The starting design is a 90-residue minibinder that lays four β-strands and a loop against its target, a DUF2917 domain-containing protein from Spirochaetota.

Target: MIGKISSNKHLPGLDGRIPEGSLPRCIDKDDLVTLDLERERRLLINNGLLWVTIQNDSRDYLLDVNKEMSLPGKKKIIVEAEEPTCFQID

Starting design: GDYLEVLDDEKNVQVSELSKGKLLVPAKVKINGEIKTVLLSFDDKGNPKQSTAKVRMGPQPSEPATEKQKELVLKNKDKLKELVVKVLNQ

In silico complex, binder last:
Amino acid sequence: MIGKISSNKHLPGLDGRIPEGSLPRCIDKDDLVTLDLERERRLLINNGLLWVTIQNDSRDYLLDVNKEMSLPGKKKIIVEAEEPTCFQID
Amino acid sequence: GDYLEVLDDEKNVQVSELSKGKLLVPAKVKINGEIKTVLLSFDDKGNPKQSTAKVRMGPQPSEPATEKQKELVLKNKDKLKELVVKVLNQ
Repeated sequence: MIGKISSNKHLPGLDGRIPEGSLPRCIDKDDLVTLDLERERRLLINNGLLWVTIQNDSRDYLLDVNKEMSLPGKKKIIVEAEEPTCFQID
Repeated sequence: GDYLEVLDDEKNVQVSELSKGKLLVPAKVKINGEIKTVLLSFDDKGNPKQSTAKVRMGPQPSEPATEKQKELVLKNKDKLKELVVKVLNQ
């Protein structure tokens, strides 16, 4: 059951601090996650569909199942789920 | 009032291929003079009949779409569909 507070758009515990061997994170359709990484990391999508945008990069990145991409350090990154999505950053 | 300008240059539309039979197309538009990225969606037949366009600003500029911005996109959906179809046919 999704409550009215499930529309969190920012997960404050994620910026710059992704644990080694991080567990998959799951977010609902239309949820936004803001990432501020201290260094380059890899985003792996386990299922679902992500729309990823990166500060000072004019391209928009769409990732579906079993895709991955590099995320730059020290840039604001916004990840939006276009369907229920589980992803991890390592 | 509020106003959306469709940018006719094909550089403002990013065509992508997705595995789930959906087509999601990031497109740059001007809303009240500012460049914003909207995510246009098409049904699983590739027809732009679904007006489920989502509006969000990526990290540059990094603001979520307001309800009024979403309304402006829907108001201009036919023009946006025309541009996307033109780009897809090139």

Binder Leu18, Leu24, Pro26, Thr37 and Leu39 cover a hydrophobic patch formed by target Leu49, Trp51 and Leu62. Beside it, binder Lys54 pairs with target Asp30 and Glu82, and binder Arg56 with target Glu80. Every structure and binding effect described here is computed, and none has been measured. Each mutant is made from, and compared with, the best design so far, called the reference. Swaps are always in the binder.

## Mutant 1: Glu17Pro and Pro59Ala

Glu17, in strand 2, has no lasting contact, while loop residue Pro59 rests against target Ile54 and Gln55. The mutant is expected to be a stronger binder and becomes the reference. Pro17 forms a backbone hydrogen bond with target Lys67, and Ala59 grazes target Thr53, Lys76 and Ile78 as well as its old neighbours. A stiffer strand or a more pliable loop could explain the gain.

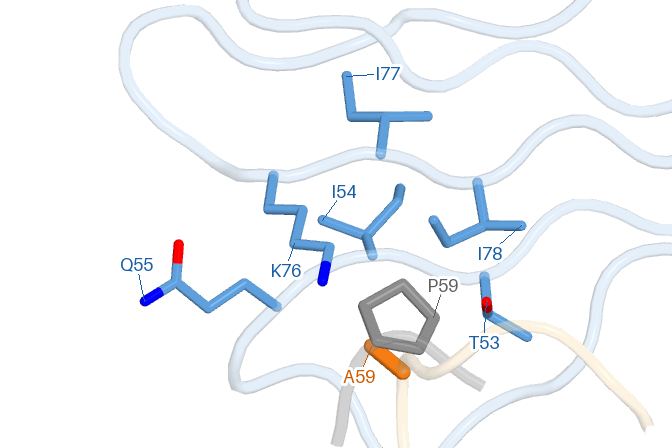
Pro59Ala near target Thr53, Ile54 and Gln55, with the old side chain gray, the new one orange and target residues blue. The close-ups each come from a single predicted structure, whose polar contacts are dashed; only those that persist from model to model count as bonds in the text.

## Mutant 2: Leu18Ile and Lys54Leu

Leu18, in strand 2, now lies against target Asp64. Lys54, in strand 5, leans on target Trp51 and forms salt bridges with Asp30, Glu80 and Glu82. By the model, this mutant is far less likely to bind, and it is discarded. No reliable complex emerges. Removing a positive charge from an acidic cluster is the likelier cause, though the swaps are not separated here.

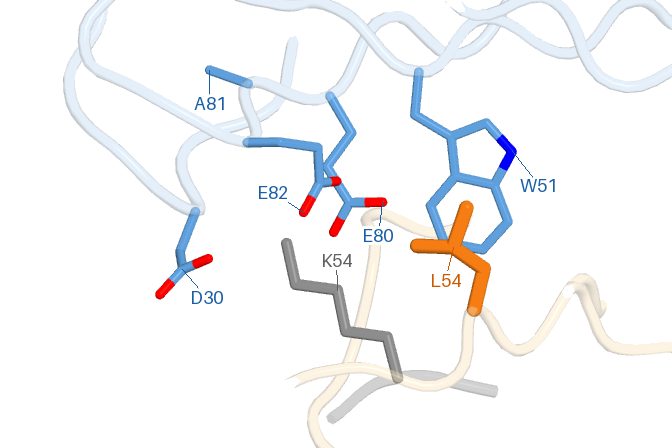
Lys54Leu beside target Asp30, Trp51, Glu80 and Glu82.

## Mutant 3: Gln14Glu and Pro26Ala

Gln14, in strand 2, touches target Arg59 and hydrogen-bonds to the Asp60 backbone, while Pro26, in strand 3, contacts target Asp60 and Leu62. Predicted binding is stronger, and both swaps are kept. Glu14 forms a salt bridge with target Arg59, and both new residues touch target Leu62. Binder Ser16 gains a hydrogen bond to target Asp64 as positions 17 to 19 lose contacts. The new charge pair may help, but neither swap is tested alone.

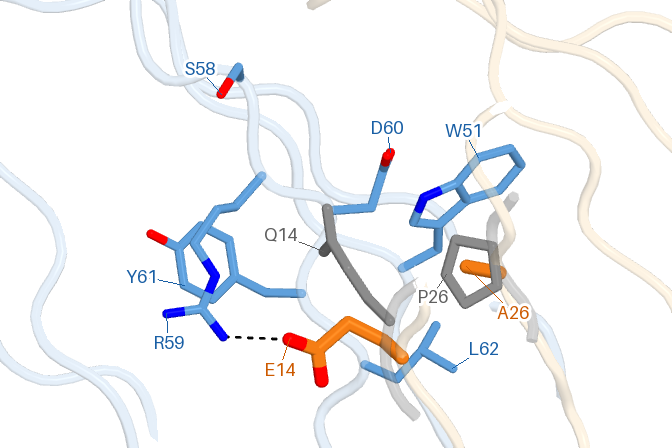
Gln14Glu and Pro26Ala near target Arg59, Asp60 and Leu62.

## Mutant 4: Leu18Pro and Leu39Trp

Leu18 only brushes target Leu49 and Glu83, whereas Leu39, in strand 4, sits against target Trp51, Leu62 and Glu82. A much weaker binder is expected, so the reference stands. The model cannot place the mutant with confidence. Proline may distort strand 2, or tryptophan may overfill the hydrophobic patch.

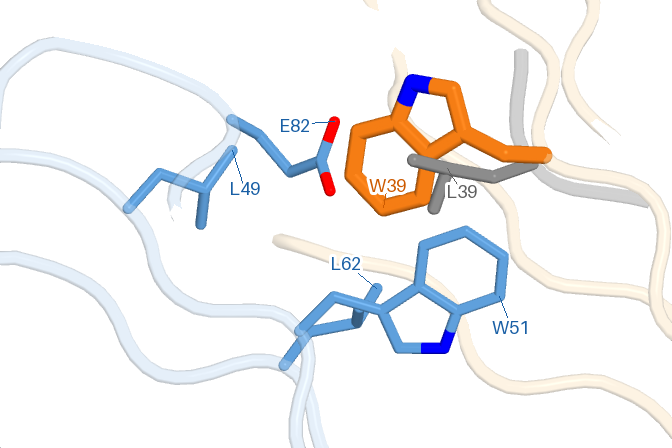
Leu39Trp among target Leu49, Trp51, Leu62 and Glu82.

## Mutant 5: Arg56His

Arg56, in strand 5, lies along target Trp51, hydrogen-bonds to Thr53 and pairs with Glu80. The swap makes binding far less likely in the model and is dropped. No dependable pose remains. Histidine, shorter and mostly uncharged, probably cannot sustain the salt bridge.

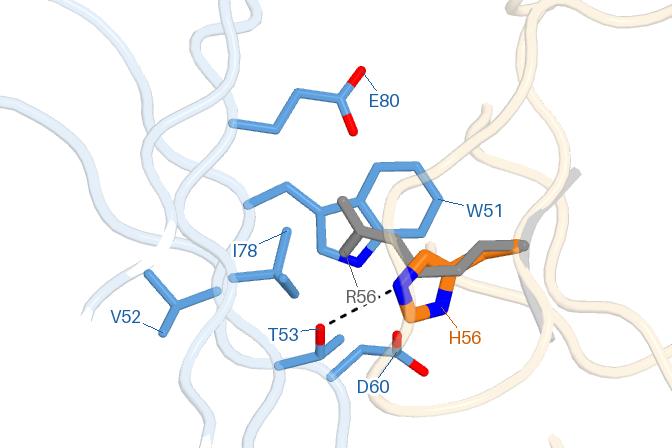
Arg56His beside target Trp51, Thr53 and Glu80.

## Mutant 6: Lys54Leu

Lys54 forms salt bridges with target Asp30, Glu80 and Glu82. Changed on its own, it gives what is expected to be a far weaker binder, and lysine stays. The complex is again unresolved, probably because leucine leaves the clustered carboxylates without a countercharge. This swap could by itself account for mutant 2.

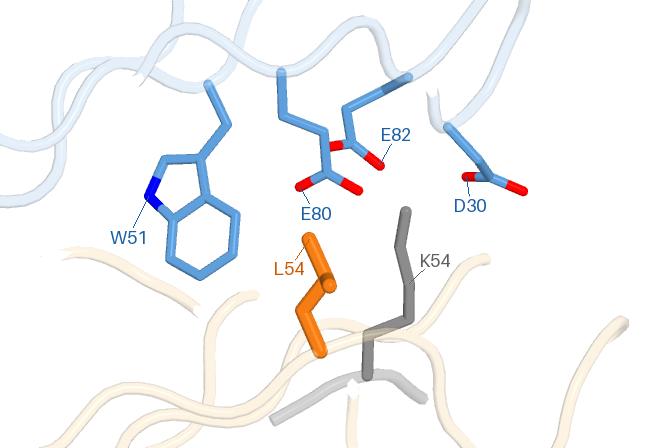
Lys54Leu facing target Asp30, Glu80 and Glu82.

## Mutant 7: Val15Asp and Lys28Glu

Val15, in strand 2, grazes target Leu62 and Lys67. Lys28, in strand 3, hydrogen-bonds to the backbone of target Ser58 and pairs with Asp60. The model rates the mutant much less likely to bind, and it is set aside. Asp15 only skims target Asp64, Glu28 holds no contact, and binder Ser16 loses its hydrogen bond. Both swaps put negative charge near a target aspartate, so repulsion is plausible.

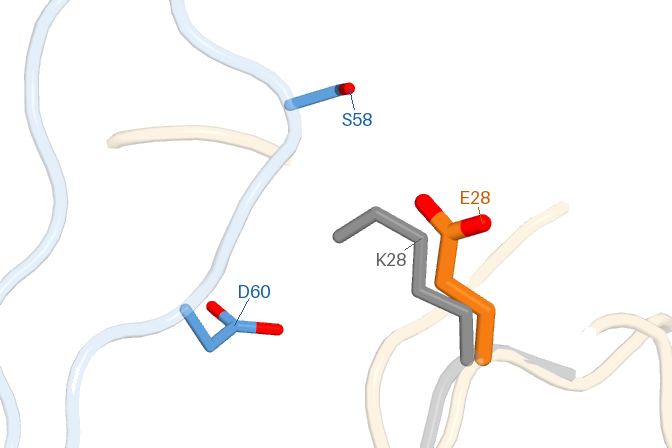
Lys28Glu near target Ser58 and Asp60.

## Mutant 8: Ser62Pro

Loop residue Ser62 touches target Trp51 and hydrogen-bonds to Glu80. Predicted binding weakens, leaving the reference unchanged. Pro62 still touches both residues, without the hydrogen bond. Binder Arg56 also loses its salt bridge, and binder Ala59 its hold on target Thr53 and Lys76, suggesting that the rigid ring reshapes the loop.

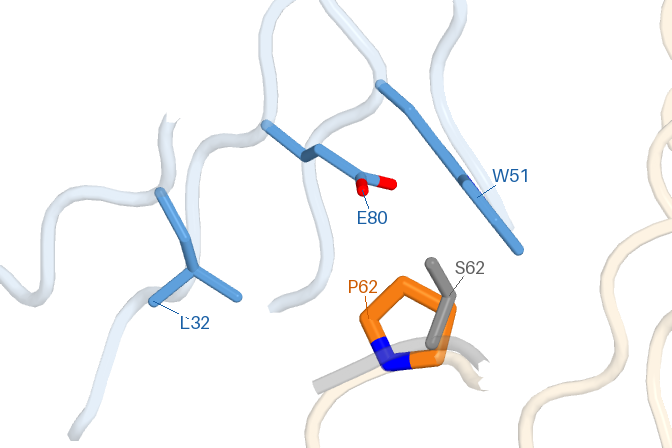
Ser62Pro beside target Trp51 and Glu80.

## Mutant 9: Ser16Leu

Ser16, in strand 2, touches target Leu62 and hydrogen-bonds to Asp64. This mutant is more likely to bind, by the model, and takes over as the reference. Leu16 gives up the hydrogen bond but reaches target Leu49 while still touching Leu62 and Asp64. Covering more of the hydrophobic patch apparently outweighs an exposed polar contact.

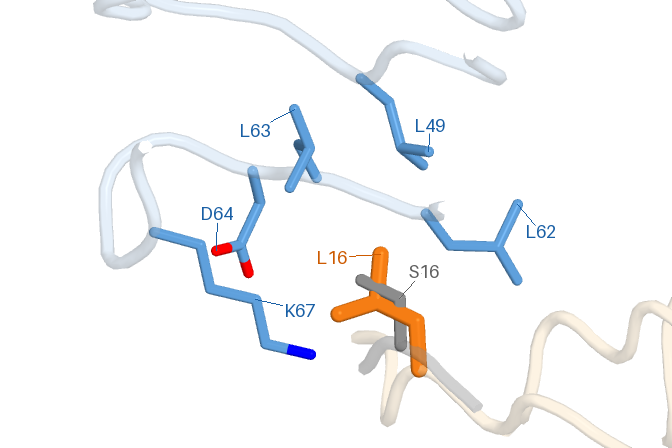
Ser16Leu near target Leu49, Leu62 and Asp64.

## Mutant 10: Arg56Lys

Arg56 still engages target Trp51, Thr53 and Glu80. The result is expected to be a stronger binder, and the swap is carried forward. Lys56 keeps the same interactions, while binder Ser62 gains a backbone hydrogen bond to target Glu80. Lysine retains the reach and charge that histidine lacks, and its slimmer tip may let the loop settle closer.

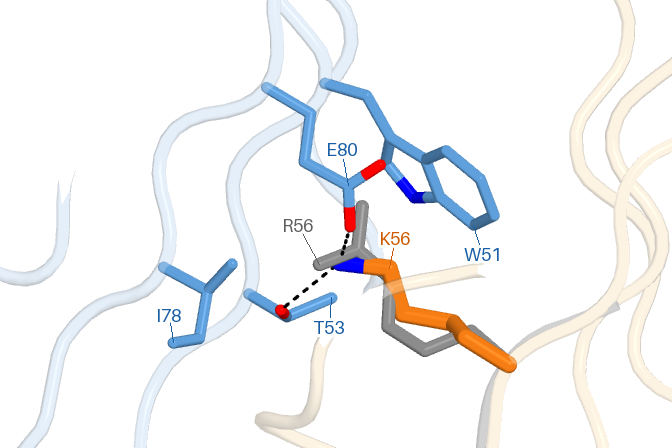
Arg56Lys beside target Trp51, Thr53 and Glu80.

## Mutant 11: Val25Ala and Thr37Asp

Val25, in strand 3, makes slight contact with target Leu62. Thr37, in strand 4, rests on target Trp51 and hydrogen-bonds to Asp60. Modelled binding becomes far less likely, and neither swap is kept. There is no trustworthy pose to inspect. Asp37 may repel target Asp60, or alanine may destabilize the binder's sheet.

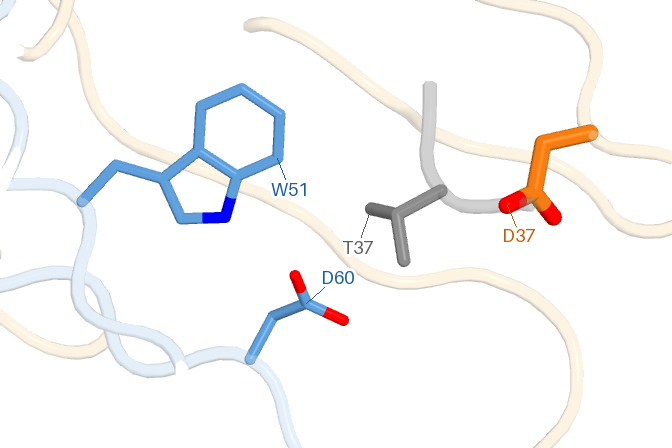
Thr37Asp near target Trp51 and Asp60.

## Mutant 12: Lys56Phe and Gly58Pro

Lys56 contacts target Trp51, Thr53 and Glu80, and loop residue Gly58 brushes target Thr53. The pair is expected to give a much weaker binder and is rejected. The model settles on no clear complex. Phenylalanine cannot form the salt bridge, echoing the histidine mutant, but proline may also forbid a backbone shape that glycine allows.

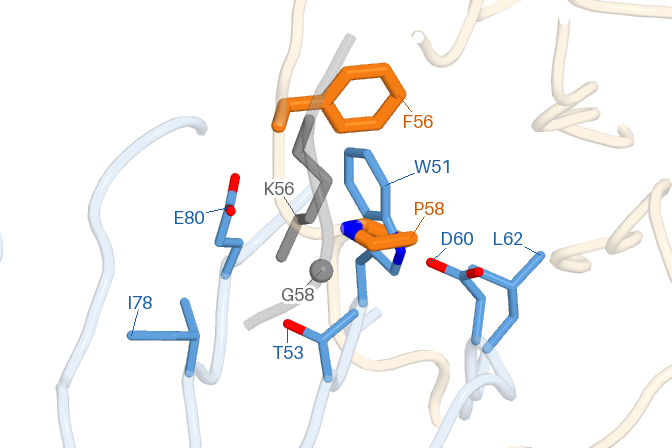
Lys56Phe and Gly58Pro near target Trp51, Thr53 and Glu80.

## Mutant 13: Leu16Ile

Leu16 lies against target Leu49, Leu62, Asp64 and Lys67. Predicted binding is essentially unchanged, so leucine stays. Ile16 covers much the same surface, touching target Leu63 in place of Lys67. Either branched hydrophobic side chain seems to serve.

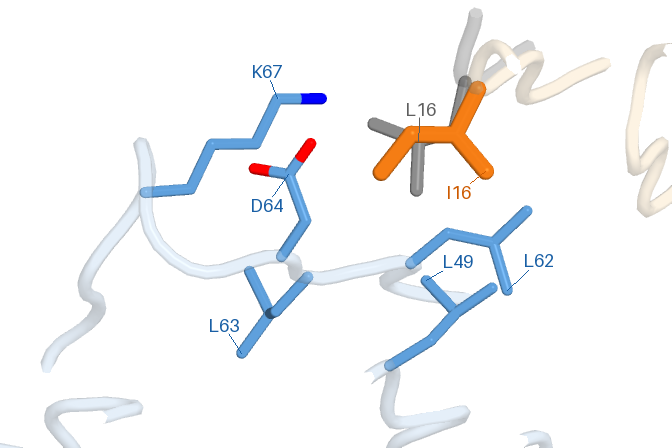
Leu16Ile among target Leu49, Leu62, Leu63 and Asp64.

## Mutant 14: Ser62Ala

Ser62 touches target Trp51 and bonds to Glu80 through both backbone and side chain. The mutant is about as likely to bind, by the model, and is not adopted. Ala62 retains the Trp51 contact and the backbone bond. The hydroxyl therefore looks dispensable, which points to backbone constraint as the trouble with proline.

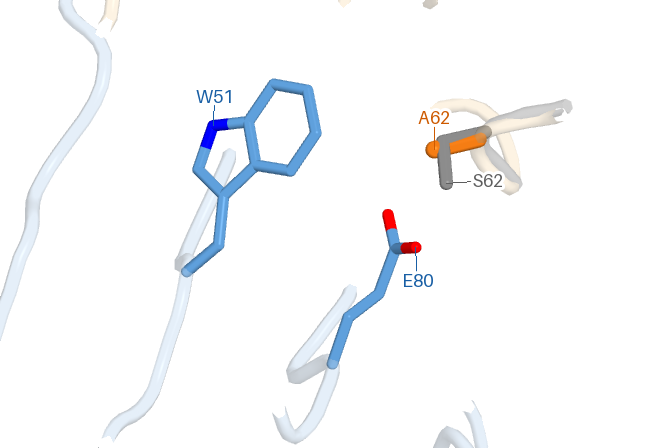
Ser62Ala beside target Trp51 and Glu80.

## Mutant 15: Leu16Pro

Leu16 again starts against target Leu49, Leu62, Asp64 and Lys67. A far weaker binder is expected, and the reference holds. No convincing pose is found. Proline has less reach than leucine or isoleucine and, directly before binder Pro17, probably deforms the strand.

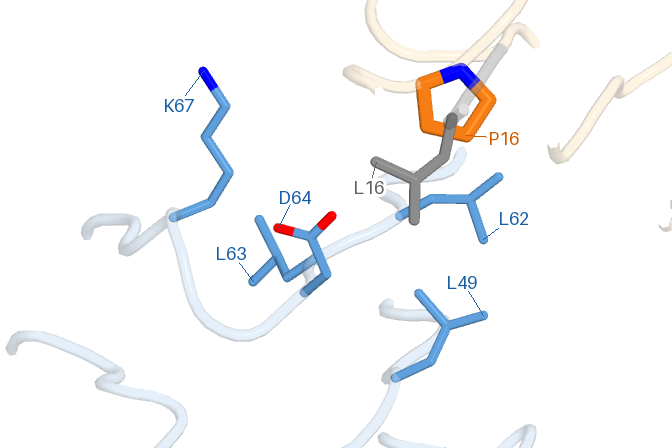
Leu16Pro near target Leu49, Leu62, Asp64 and Lys67.

## Mutant 16: Glu14His and Leu18Tyr

In strand 2, Glu14 touches target Leu62 and now pairs with Lys67, while Leu18 grazes target Leu49. The model finds binding much less likely, so both swaps are abandoned. The binder's placement becomes uncertain. Either the lost salt bridge or the bulk of tyrosine could be responsible.

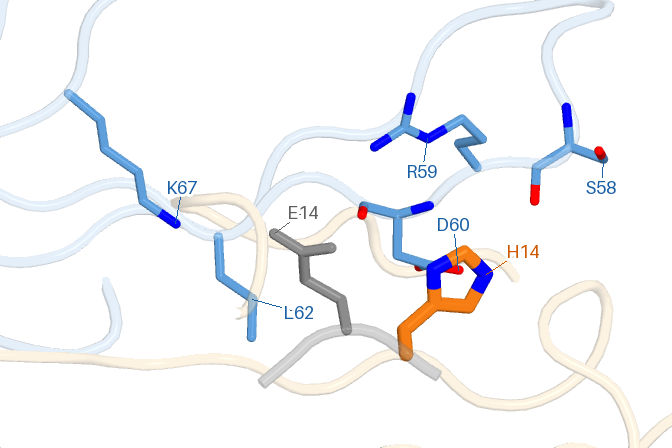
Glu14His near target Arg59, Leu62 and Lys67.

## Mutant 17: Pro17Ala

Pro17, in strand 2, no longer has any persistent contact with the target. The mutant is expected to be a much weaker binder, and proline is retained. No reliable complex forms, which the contacts do not explain. The ring may hold the strand in a shape that presents binder Leu16 to the target.

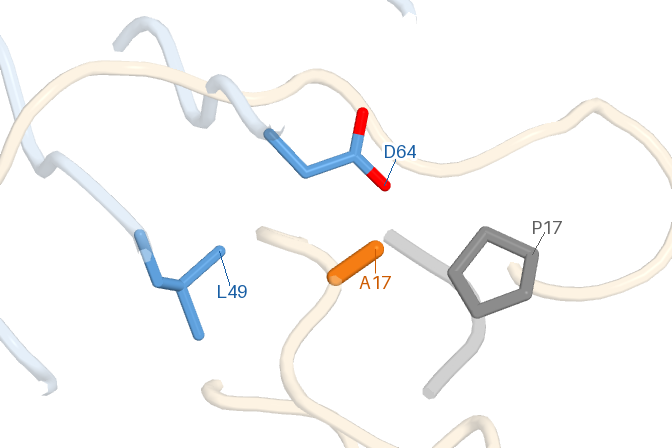
Pro17Ala near target Leu49 and Asp64.

## Mutant 18: Ser62Lys

Ser62 sits against target Trp51 and hydrogen-bonds to Glu80. By the model, the mutant is far less likely to bind, and it goes no further. Its pose is poorly defined. Although lysine could in principle pair with the glutamate, the tolerance of serine and alanine suggests room for only a small side chain.

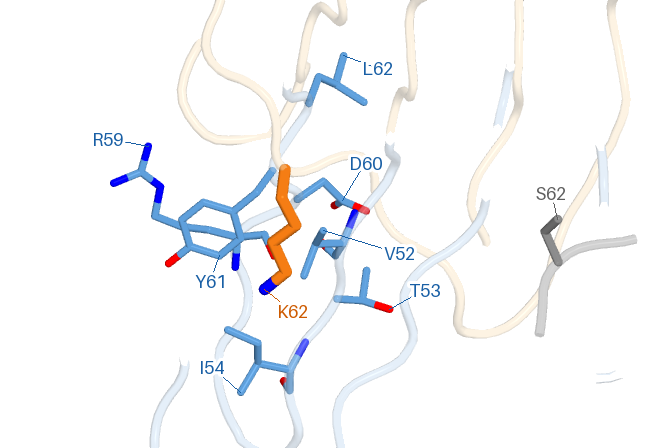
Ser62Lys shown with target Thr53, Arg59, Asp60 and Leu62.

## Mutant 19: Asp8Glu

Loop residue Asp8 makes no regular contact with the target. Expected binding stays about the same, as does the reference. Glu8 is equally uninvolved, consistent with a conservative change away from the interface.

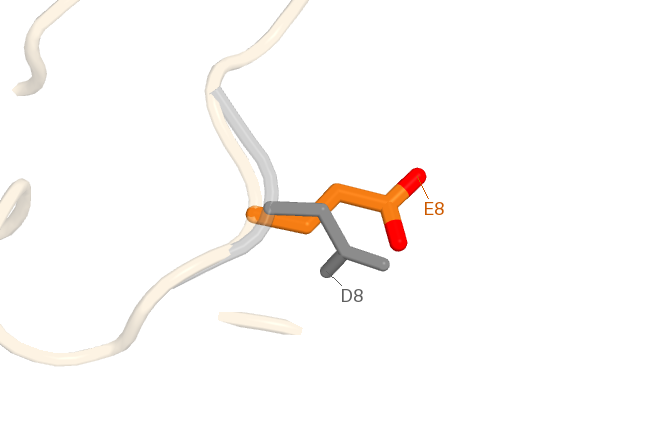
Asp8Glu, with no target residue close enough to be drawn.

## What the predictions favor

The best design is mutant 10, which carries Gln14Glu, Ser16Leu, Glu17Pro, Pro26Ala, Arg56Lys and Pro59Ala. It is expected to be a far stronger binder than the starting design, and its interface is modelled with confidence.

Final design: GDYLEVLDDEKNVEVLPLSKGKLLVAAKVKINGEIKTVLLSFDDKGNPKQSTAKVKMGAQPSEPATEKQKELVLKNKDKLKELVVKVLNQ

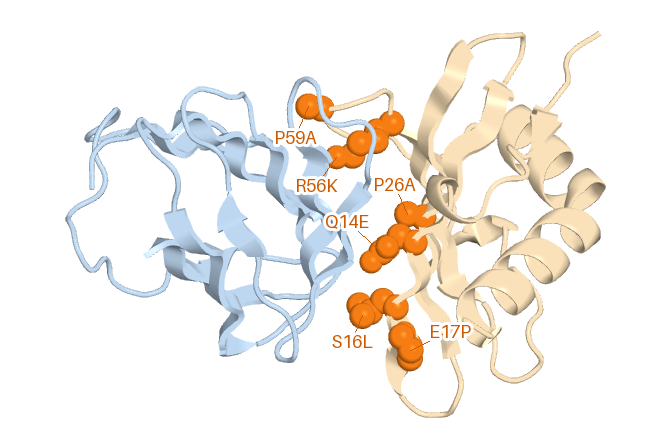
The final complex, with the target pale blue, the binder pale orange and side chains that differ from the start as orange spheres.

The predictions favor a binder that covers target Leu49, Trp51 and Leu62 with moderately sized hydrophobic side chains: leucine or isoleucine at binder position 16, alongside Leu24, Ala26 and Leu39. They also favor long, positive side chains facing target Asp30, Glu80 and Glu82, with lysine at binder position 54 and lysine ahead of arginine at 56. Binder Pro17 appears to matter for shape, and position 62 suits serine or alanine. Less certainly, since they change only in paired swaps, binder Lys28 and Thr37 suit target Asp60, and binder Glu14 suits the target's nearby basic residues.

The changes to avoid are leucine at binder position 54, histidine at 56, alanine at 17, proline at 16 or 62, and lysine at 62. The paired swaps also caution against negative charge near target Asp60 and Asp64, and against bulky aromatics at binder positions 18, 39 and 56.